Biochemist: The target is a DUF1330 domain-containing protein from an Acidimicrobiales bacterium, possibly just one domain of it: MSTHVLVRYEIIDESAYQRYLELAGPTLAPHGGSLVAKGTETHHFEGGDSLSNFALLEFPNPDAAKAWYASDSYAEAKNARNGAGMMTLSIVES

The starting nanobody, numbered sequentially along its chain, is: EVQLVESGGGVVQPGGSLRLSCVASRIDISGQLMAWYRQTPGNQRDWLATIFGEVSTSYADSVKGRFTVSRDNAKNTVYLQMNSLRPEDTALYYCRDLLYNYWGQGTLVTVSS

The predicted pose of the binder on its target:
Amino acid sequence: MSTHVLVRYEIIDESAYQRYLELAGPTLAPHGGSLVAKGTETHHFEGGDSLSNFALLEFPNPDAAKAWYASDSYAEAKNARNGAGMMTLSIVES
Amino acid sequence: EVQLVESGGGVVQPGGSLRLSCVASRIDISGQLMAWYRQTPGNQRDWLATIFGEVSTSYADSVKGRFTVSRDNAKNTVYLQMNSLRPEDTALYYCRDLLYNYWGQGTLVTVSS
Repeated sequence: MSTHVLVRYEIIDESAYQRYLELAGPTLAPHGGSLVAKGTETHHFEGGDSLSNFALLEFPNPDAAKAWYASDSYAEAKNARNGAGMMTLSIVES
Repeated sequence: EVQLVESGGGVVQPGGSLRLSCVASRIDISGQLMAWYRQTPGNQRDWLATIFGEVSTSYADSVKGRFTVSRDNAKNTVYLQMNSLRPEDTALYYCRDLLYNYWGQGTLVTVSS
């Protein structure tokens, strides 16, 4: 059984976003997290919004994902993404 | 012990090309979030390129159009193809696993006439 976090985002400053990745990436494993998919929309069949990129994270359970999001180490990454772009993060269940 | 080992550095003339390799041992980097950096003496490491999966790539403005990151998952290897090299590309080049924060030891690229 696993829990996913769907991240949708748009990049305004590529270098600042890279800095976010550098800080955020290592925060996942201590909470059992990993990055399982990442991509960019290249064609719209229907609908859409301004958040054209996604990342899909995986955690053992919802509590692990919540603990990761609330952690001090992830808080540092959140600060680094100011001005890098827009991002939404949510727990998704199947 | 986990190791990332860069190779393919050397001396090349301006306008030349080199292909760097980063081979991982005791960690599977297939499809994983990997990046290339370079460092000149007295400076911090500068990000160059990032790859996830086969096609999700991004590049620093200074190398966009000249450098290409790619991978061969069967060989547990990530590559940096460097074209149209300039003297300012002279640096020690590192690969990095962004999820587990492992670094290689670096490979030296010298671009001189």

Where does it sit?

Structural biologist: On a site combining helical residues, between the target's Glu14 and Leu28, with a strand from Leu35 to Gly39. The binder's framework residues Tyr37 and Trp47, with Thr50 in CDR2, hydrogen-bond to the target's Glu22 or Gln18. Its Leu33 and Phe52 face the strand, while CDR3 reaches across the target's Glu22, Gly25 and Pro26. All structures and binding outcomes here are computed predictions, not measurements.

Biochemist: What do Asp28Thr in CDR1 and Thr57Ile in CDR2 do together?

Structural biologist: That variant underperforms the start in silico. Neither original residue touches the target consistently, yet the complex can no longer be modelled reliably. The contacts offer no explanation.

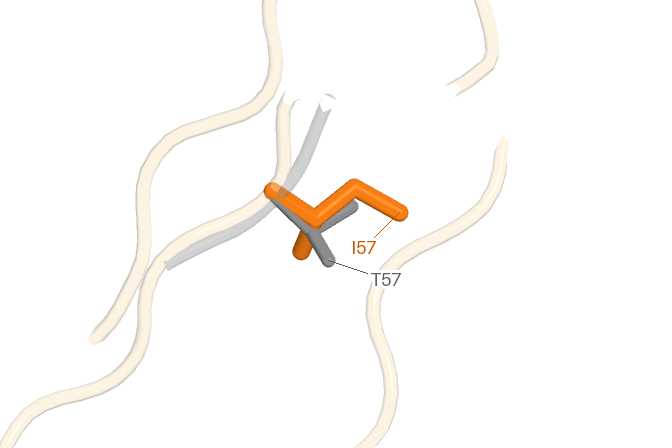
Thr57Ile overlaid on the earlier pose, with the old side chain gray and the new one orange; target residues, blue in these close-ups, are too distant to appear. In every panel, a dashed line is a polar contact in that particular model; some don't hold up in repeat predictions, and the text doesn't count them.

Biochemist: And Thr57Ile with Ser56Asp, both in CDR2?

Structural biologist: The pair also underperforms in silico. Ser56 only grazes the target's Lys38, and the variant has no dependable placement to show what aspartate does there. Thr57Ile is common to both variants, but neither isolates it.

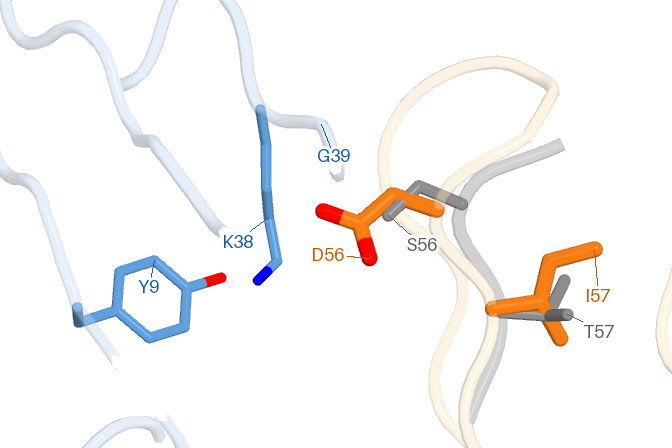
Ser56Asp and Thr57Ile overlaid on the earlier pose, with target Tyr9, Lys38 and Gly39.

Biochemist: How about Ser58Thr in CDR2 with Leu98Phe in CDR3?

Structural biologist: In silico it underperforms the start, and its docking is uncertain. Ser58 brushes the target's Glu14, while Leu98 lies against the target's Glu22. Both replacements add bulk, so either could crowd the helix.

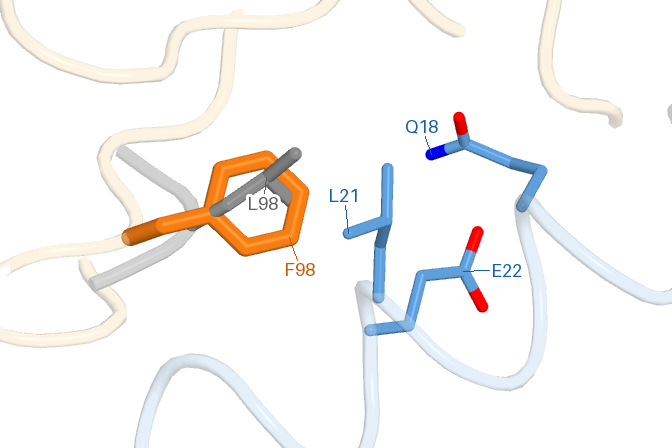
Leu98Phe overlaid on the earlier pose, with target Gln18, Leu21 and Glu22.

Biochemist: What about Leu98Thr alone?

Structural biologist: It underperforms in silico too, with no trustworthy complex. Glutamate has a nonpolar stem beneath its charge, and leucine may cover that part of the target's Glu22 better than a shorter, more polar threonine can.

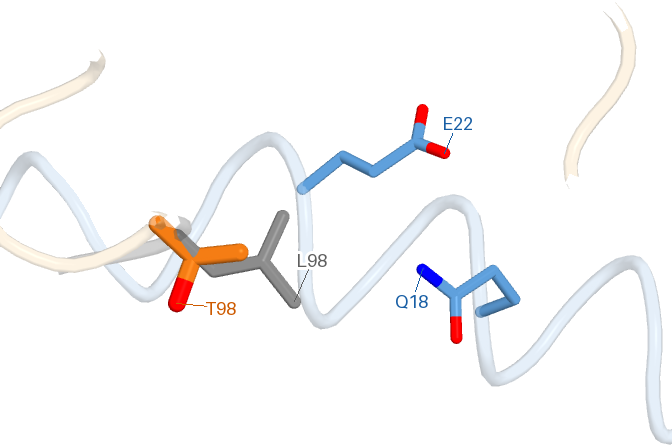
Leu98Thr overlaid on the earlier pose, with target Gln18 and Glu22.

Biochemist: Take Phe52Ile in CDR2 with Leu99Gln in CDR3.

Structural biologist: Together they underperform in silico, leaving the binder's position unclear. Phe52 spans the target strand from Leu35 to Lys38, and Leu99 nestles against the target's Gly25 and Leu35. Losing the ring or making position 99 polar could each weaken that packing.

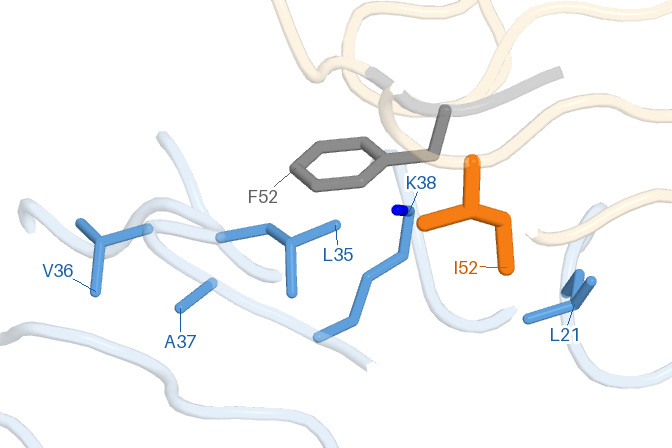
Phe52Ile with target Leu21, Leu35, Val36, Ala37 and Lys38.

Biochemist: What happens with Leu33Ile in CDR1?

Structural biologist: This one underperforms the start in silico. Leu33 rests on the target's Leu35, and with isoleucine no convincing arrangement emerges. The two are isomers, so branching nearer the backbone presumably spoils the fit.

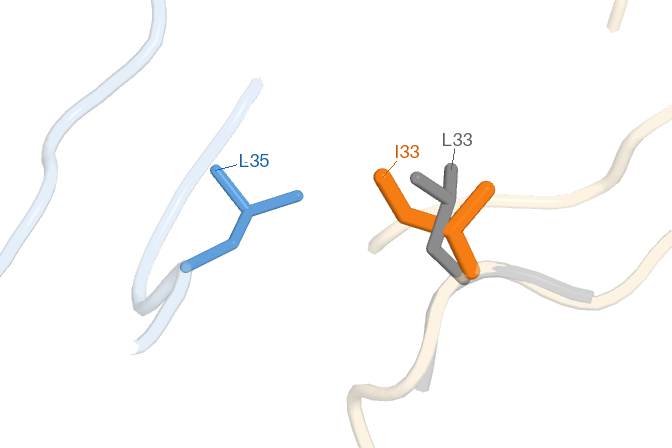
Leu33Ile overlaid on the earlier pose, with target Leu35.

Biochemist: And Phe52Leu by itself?

Structural biologist: It likewise underperforms in silico, without a reliable docking. Leucine stays hydrophobic but probably cannot cover the target strand as the broad, flat ring does.

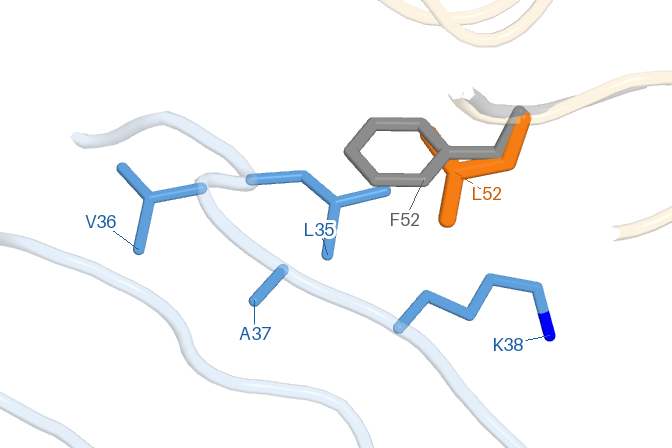
Phe52Leu overlaid on the earlier pose, with target Leu35, Val36, Ala37 and Lys38.

Biochemist: How does Tyr100Ile in CDR3 fare?

Structural biologist: It outperforms the start in silico and becomes the running best. Tyr100 leans on the target's Ala29, whereas isoleucine makes no lasting contact, and the binder's Phe52 also loses touch with the target's Val36. The contacts don't explain the gain, though removing the ring may let the loop settle more comfortably.

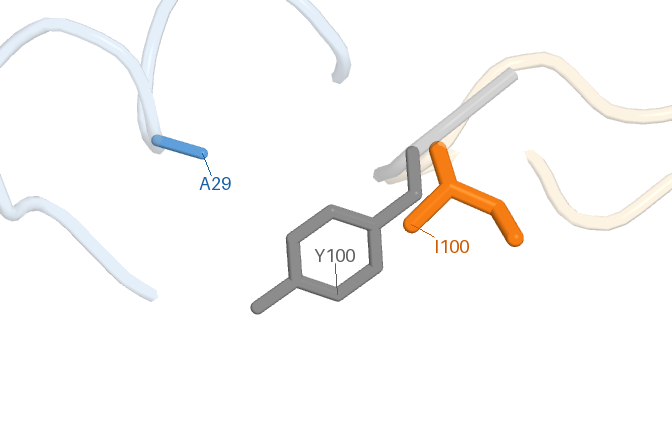
Tyr100Ile with target Ala29.

Biochemist: With Ile100 in place, what does Ser56Asp do alone?

Structural biologist: In silico it underperforms the running best. Aspartate might turn serine's glancing contact with the target's Lys38 into a charge pair, but the modelled complex is too uncertain to show one.

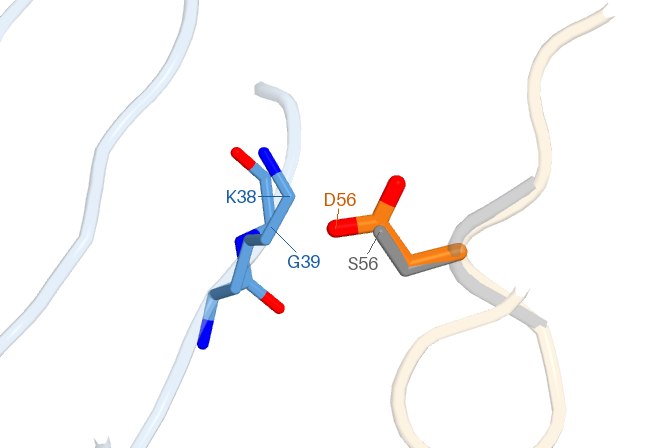
Ser56Asp overlaid on the earlier pose, with target Lys38 and Gly39.

Biochemist: What about Phe52Tyr?

Structural biologist: It underperforms by a wide margin in silico, with no dependable binding mode. Phe52 lies on the target's Leu35, Ala37 and Lys38, where an added hydroxyl may lack room or a hydrogen-bonding partner. Taken with the leucine result, that suggests the site needs both a ring and a nonpolar tip.

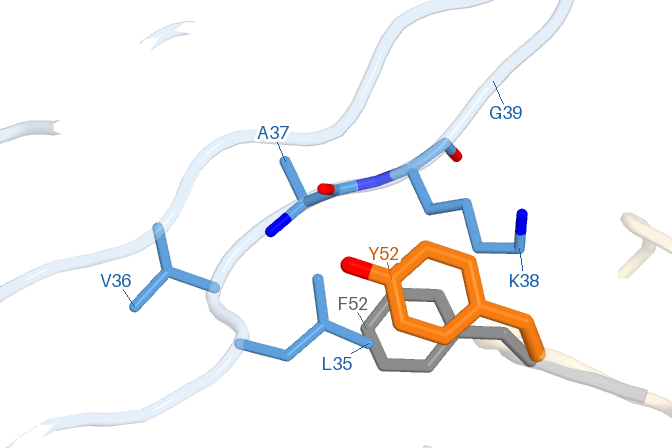
Phe52Tyr overlaid on the earlier pose, with the target strand from Leu35 to Gly39.

Biochemist: And Arg96Asn in CDR3?

Structural biologist: The variant heavily underperforms in silico, and its placement becomes doubtful. In the running best, Arg96 lies along the target's Glu22 and forms a salt bridge with it. Asparagine is short and neutral, so it probably supplies neither the reach nor the charge.

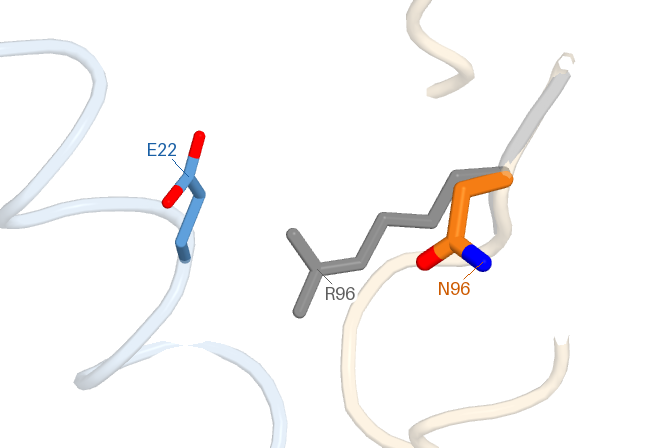
Arg96Asn overlaid on the earlier pose, with target Glu22.

Biochemist: What does Leu98Asn do in the same loop?

Structural biologist: In silico it underperforms badly, yielding no credible complex. Asparagine is near leucine in size but polar. As with threonine, the likely cost is the nonpolar cover over the target's Glu22.

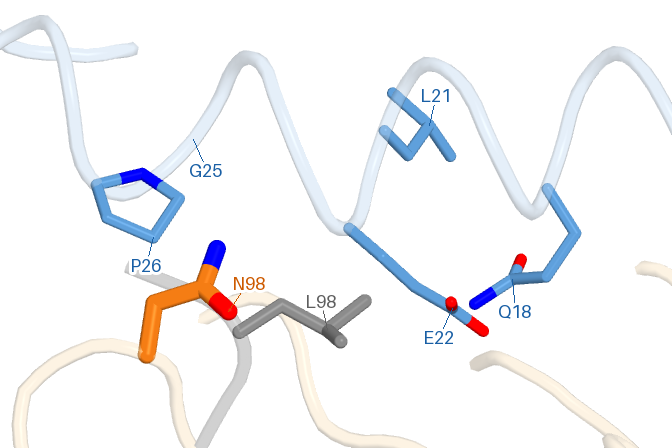
Leu98Asn overlaid on the earlier pose, with target Gln18, Leu21, Glu22, Gly25 and Pro26.

Biochemist: What comes of Glu54Lys in CDR2?

Structural biologist: It outperforms by a wide margin in silico and is the new running best. Neither residue at 54 holds a contact with the target, but the binder's Leu33 gains packing against the target's Leu21 and Lys38. The target has more acidic than basic residues, so the charge reversal may help at long range, or it may reshape the loop. Both are inferences.

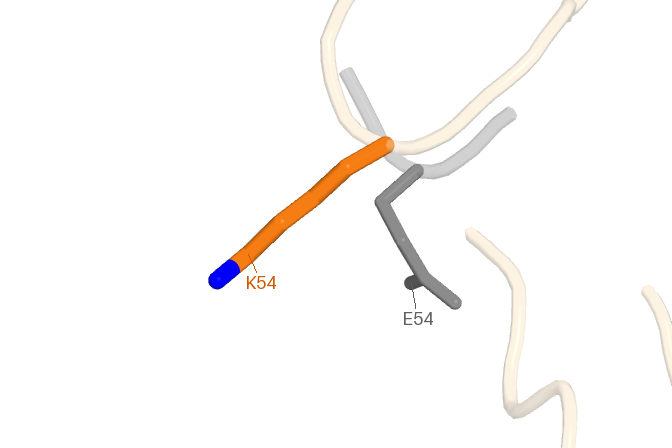
Glu54Lys, with no target residue near enough to draw.

Biochemist: On that Ile100 and Lys54 background, how about Gly31Asn in CDR1 with Leu99Phe?

Structural biologist: The combination underperforms in silico. Position 31 just skims the target's Leu35 either way. Leu99 here rests on the target's Gly25, and phenylalanine extends that to Leu28 and Leu35, but the binder's Leu33 loses the target's Lys38. The ring may displace its neighbors, or losing glycine may stiffen CDR1; the two changes cannot be separated.

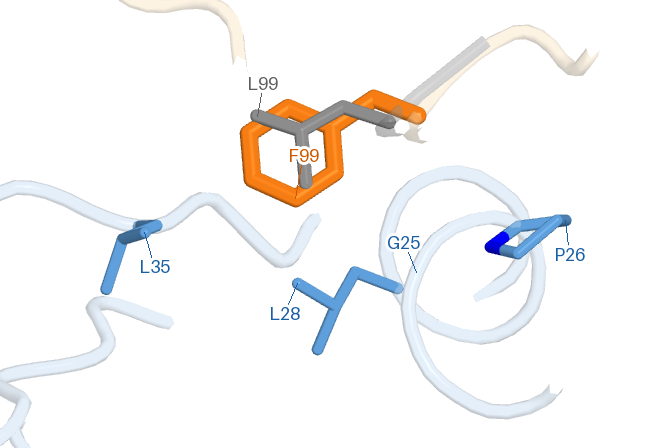
Leu99Phe with target Gly25, Pro26, Leu28 and Leu35.

Biochemist: What does Ser56Asp do on this background?

Structural biologist: It performs about level with the running best in silico, so it is not kept. Where serine hardly reaches the target's Lys38, aspartate packs against it and forms a salt bridge. Meanwhile, the binder's Leu33 loses the target's Leu21 and Lys38, and its Leu98 loses the target's Glu22. The gains and losses seem to cancel.

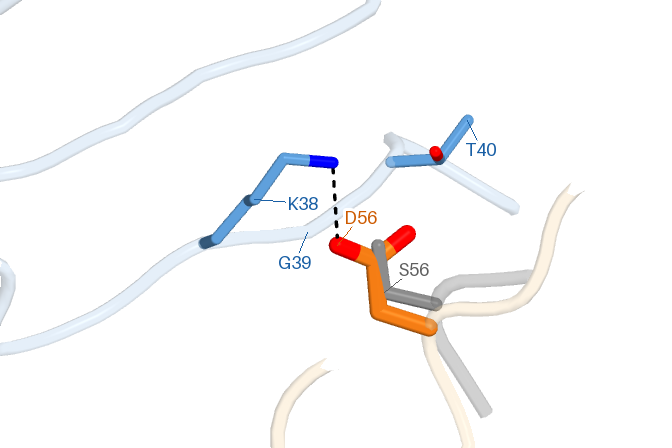
Ser56Asp with target Lys38, Gly39 and Thr40.

Biochemist: And Ala35Leu in the binder's CDR1, together with Arg96Asn?

Structural biologist: They underperform severely in silico, and the docking is unresolved. The binder's Ala35 sits at the fringe of the target's Gln18, where leucine might be cramped. But Arg96Asn removes the salt bridge to the target's Glu22 and already carries a large predicted cost alone, so this says little about position 35.

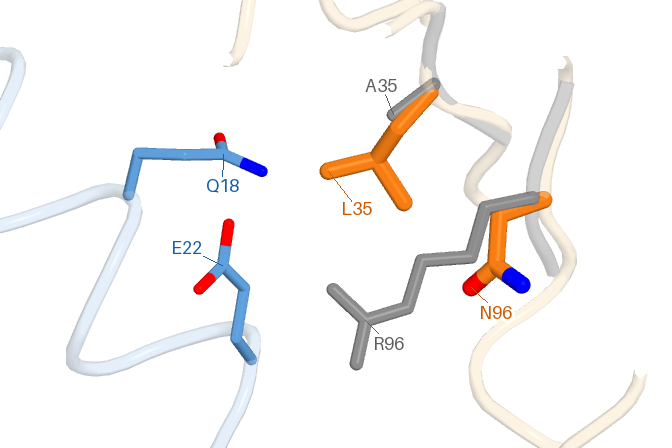
Arg96Asn and Ala35Leu overlaid on the earlier pose, with target Gln18 and Glu22.

Biochemist: How does Ile100Phe compare?

Structural biologist: It greatly underperforms the running best in silico. Phenylalanine reaches the target's Ala29, which isoleucine does not steadily touch, but the binder's Tyr37 loses a hydrogen bond to the target's Gln18. Both aromatic residues at 100 contact Ala29 and both trail isoleucine, which suggests a ring there disturbs the binder's seating.

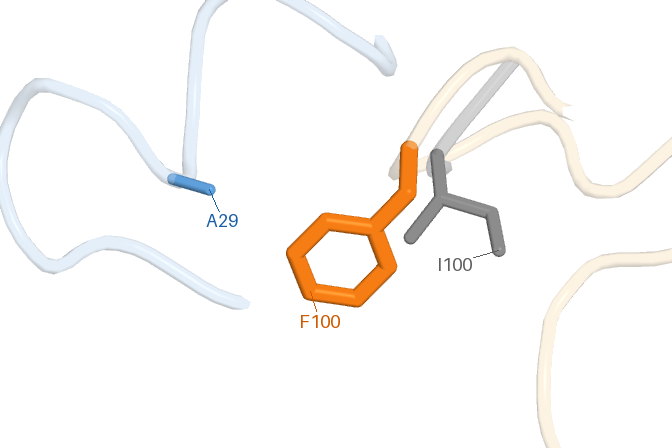
Ile100Phe with target Ala29.

Biochemist: What about Leu33Ser?

Structural biologist: In silico that underperforms sharply, with no reliable complex. In the running best, Leu33 packs against the target's Leu21 and Lys38. Small, polar serine probably leaves a gap, and the isoleucine result implies that shape matters here as well as hydrophobicity.

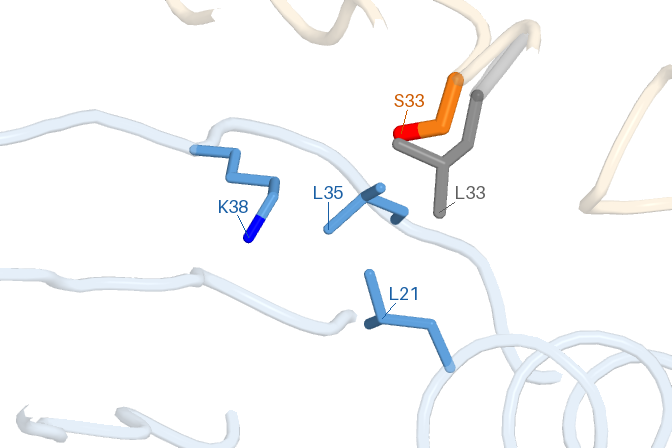
Leu33Ser overlaid on the earlier pose, with target Leu21, Leu35 and Lys38.

Biochemist: And Asp28Thr paired with Ser56Asp?

Structural biologist: This pair outperforms the running best in silico, and both changes are kept. Asp56 again replaces serine's faint contact with packing and a salt bridge to the target's Lys38. Position 28 has no stable target contact before or after. Since Ser56Asp alone is level on this background, Asp28Thr appears to tip the balance, at least alongside Asp56. Contacts don't show why, though it does offset the added negative charge.

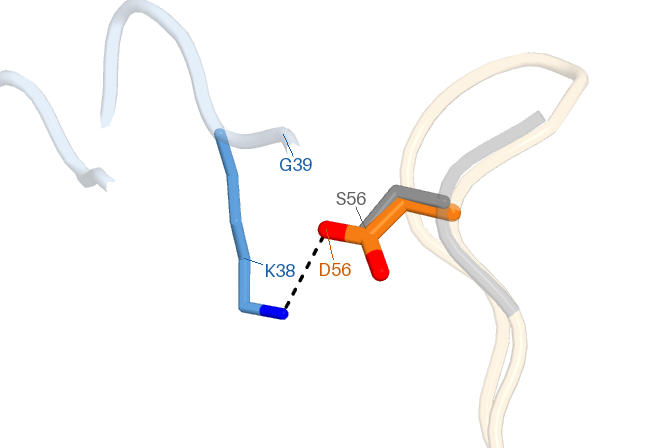
Ser56Asp with target Lys38 and Gly39.

Biochemist: Which design is best overall?

Structural biologist: The one carrying Asp28Thr, Glu54Lys, Ser56Asp and Tyr100Ile. It far outperforms the start in silico, and its interface is predicted with confidence.

Its sequence is: EVQLVESGGGVVQPGGSLRLSCVASRITISGQLMAWYRQTPGNQRDWLATIFGKVDTSYADSVKGRFTVSRDNAKNTVYLQMNSLRPEDTALYYCRDLLINYWGQGTLVTVSS

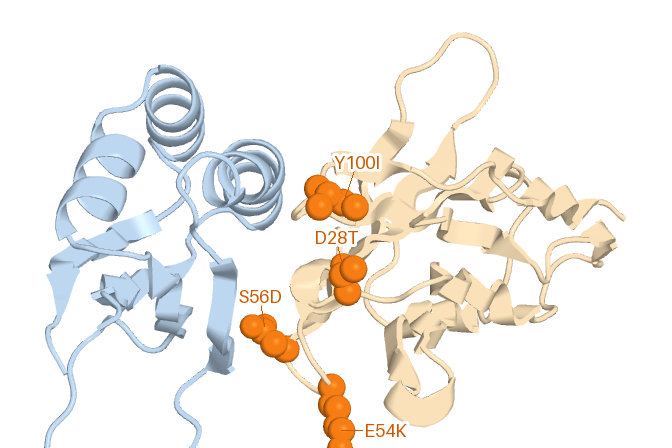
The whole final complex, with the target pale blue, the binder pale orange and side chains that differ from the start as orange spheres.

Biochemist: So what does this target want from a binder?

Structural biologist: On the helical side, the predictions favor surrounding the target's Glu22 with a long, positive Arg96, a nonpolar Leu98 and a hydrogen bond from Tyr37. The binder's Tyr37, Trp47 and Thr50 also hydrogen-bond to the target's Gln18, and its Asn101 rests on the target's Pro26, though those four positions are untested. Leu99 links the target's Gly25 and Leu35.

Along the strand, they favor phenylalanine at 52 over the target's Leu35, Ala37 and Lys38. Leucine is preferred at 33, even though it is not among the final model's steady contacts. Aspartate at 56 can pair with the target's Lys38, but comes out ahead only in the design that also has Thr28, Lys54 and Ile100. Outside direct contact, lysine is favored over glutamate at 54, and isoleucine at 100.

The predictions argue against aromatic rings at 100, leucine or tyrosine at 52, isoleucine or serine at 33, and short polar side chains at 96 or 98. An extra contact is no guarantee of tighter predicted binding, especially when it costs one elsewhere.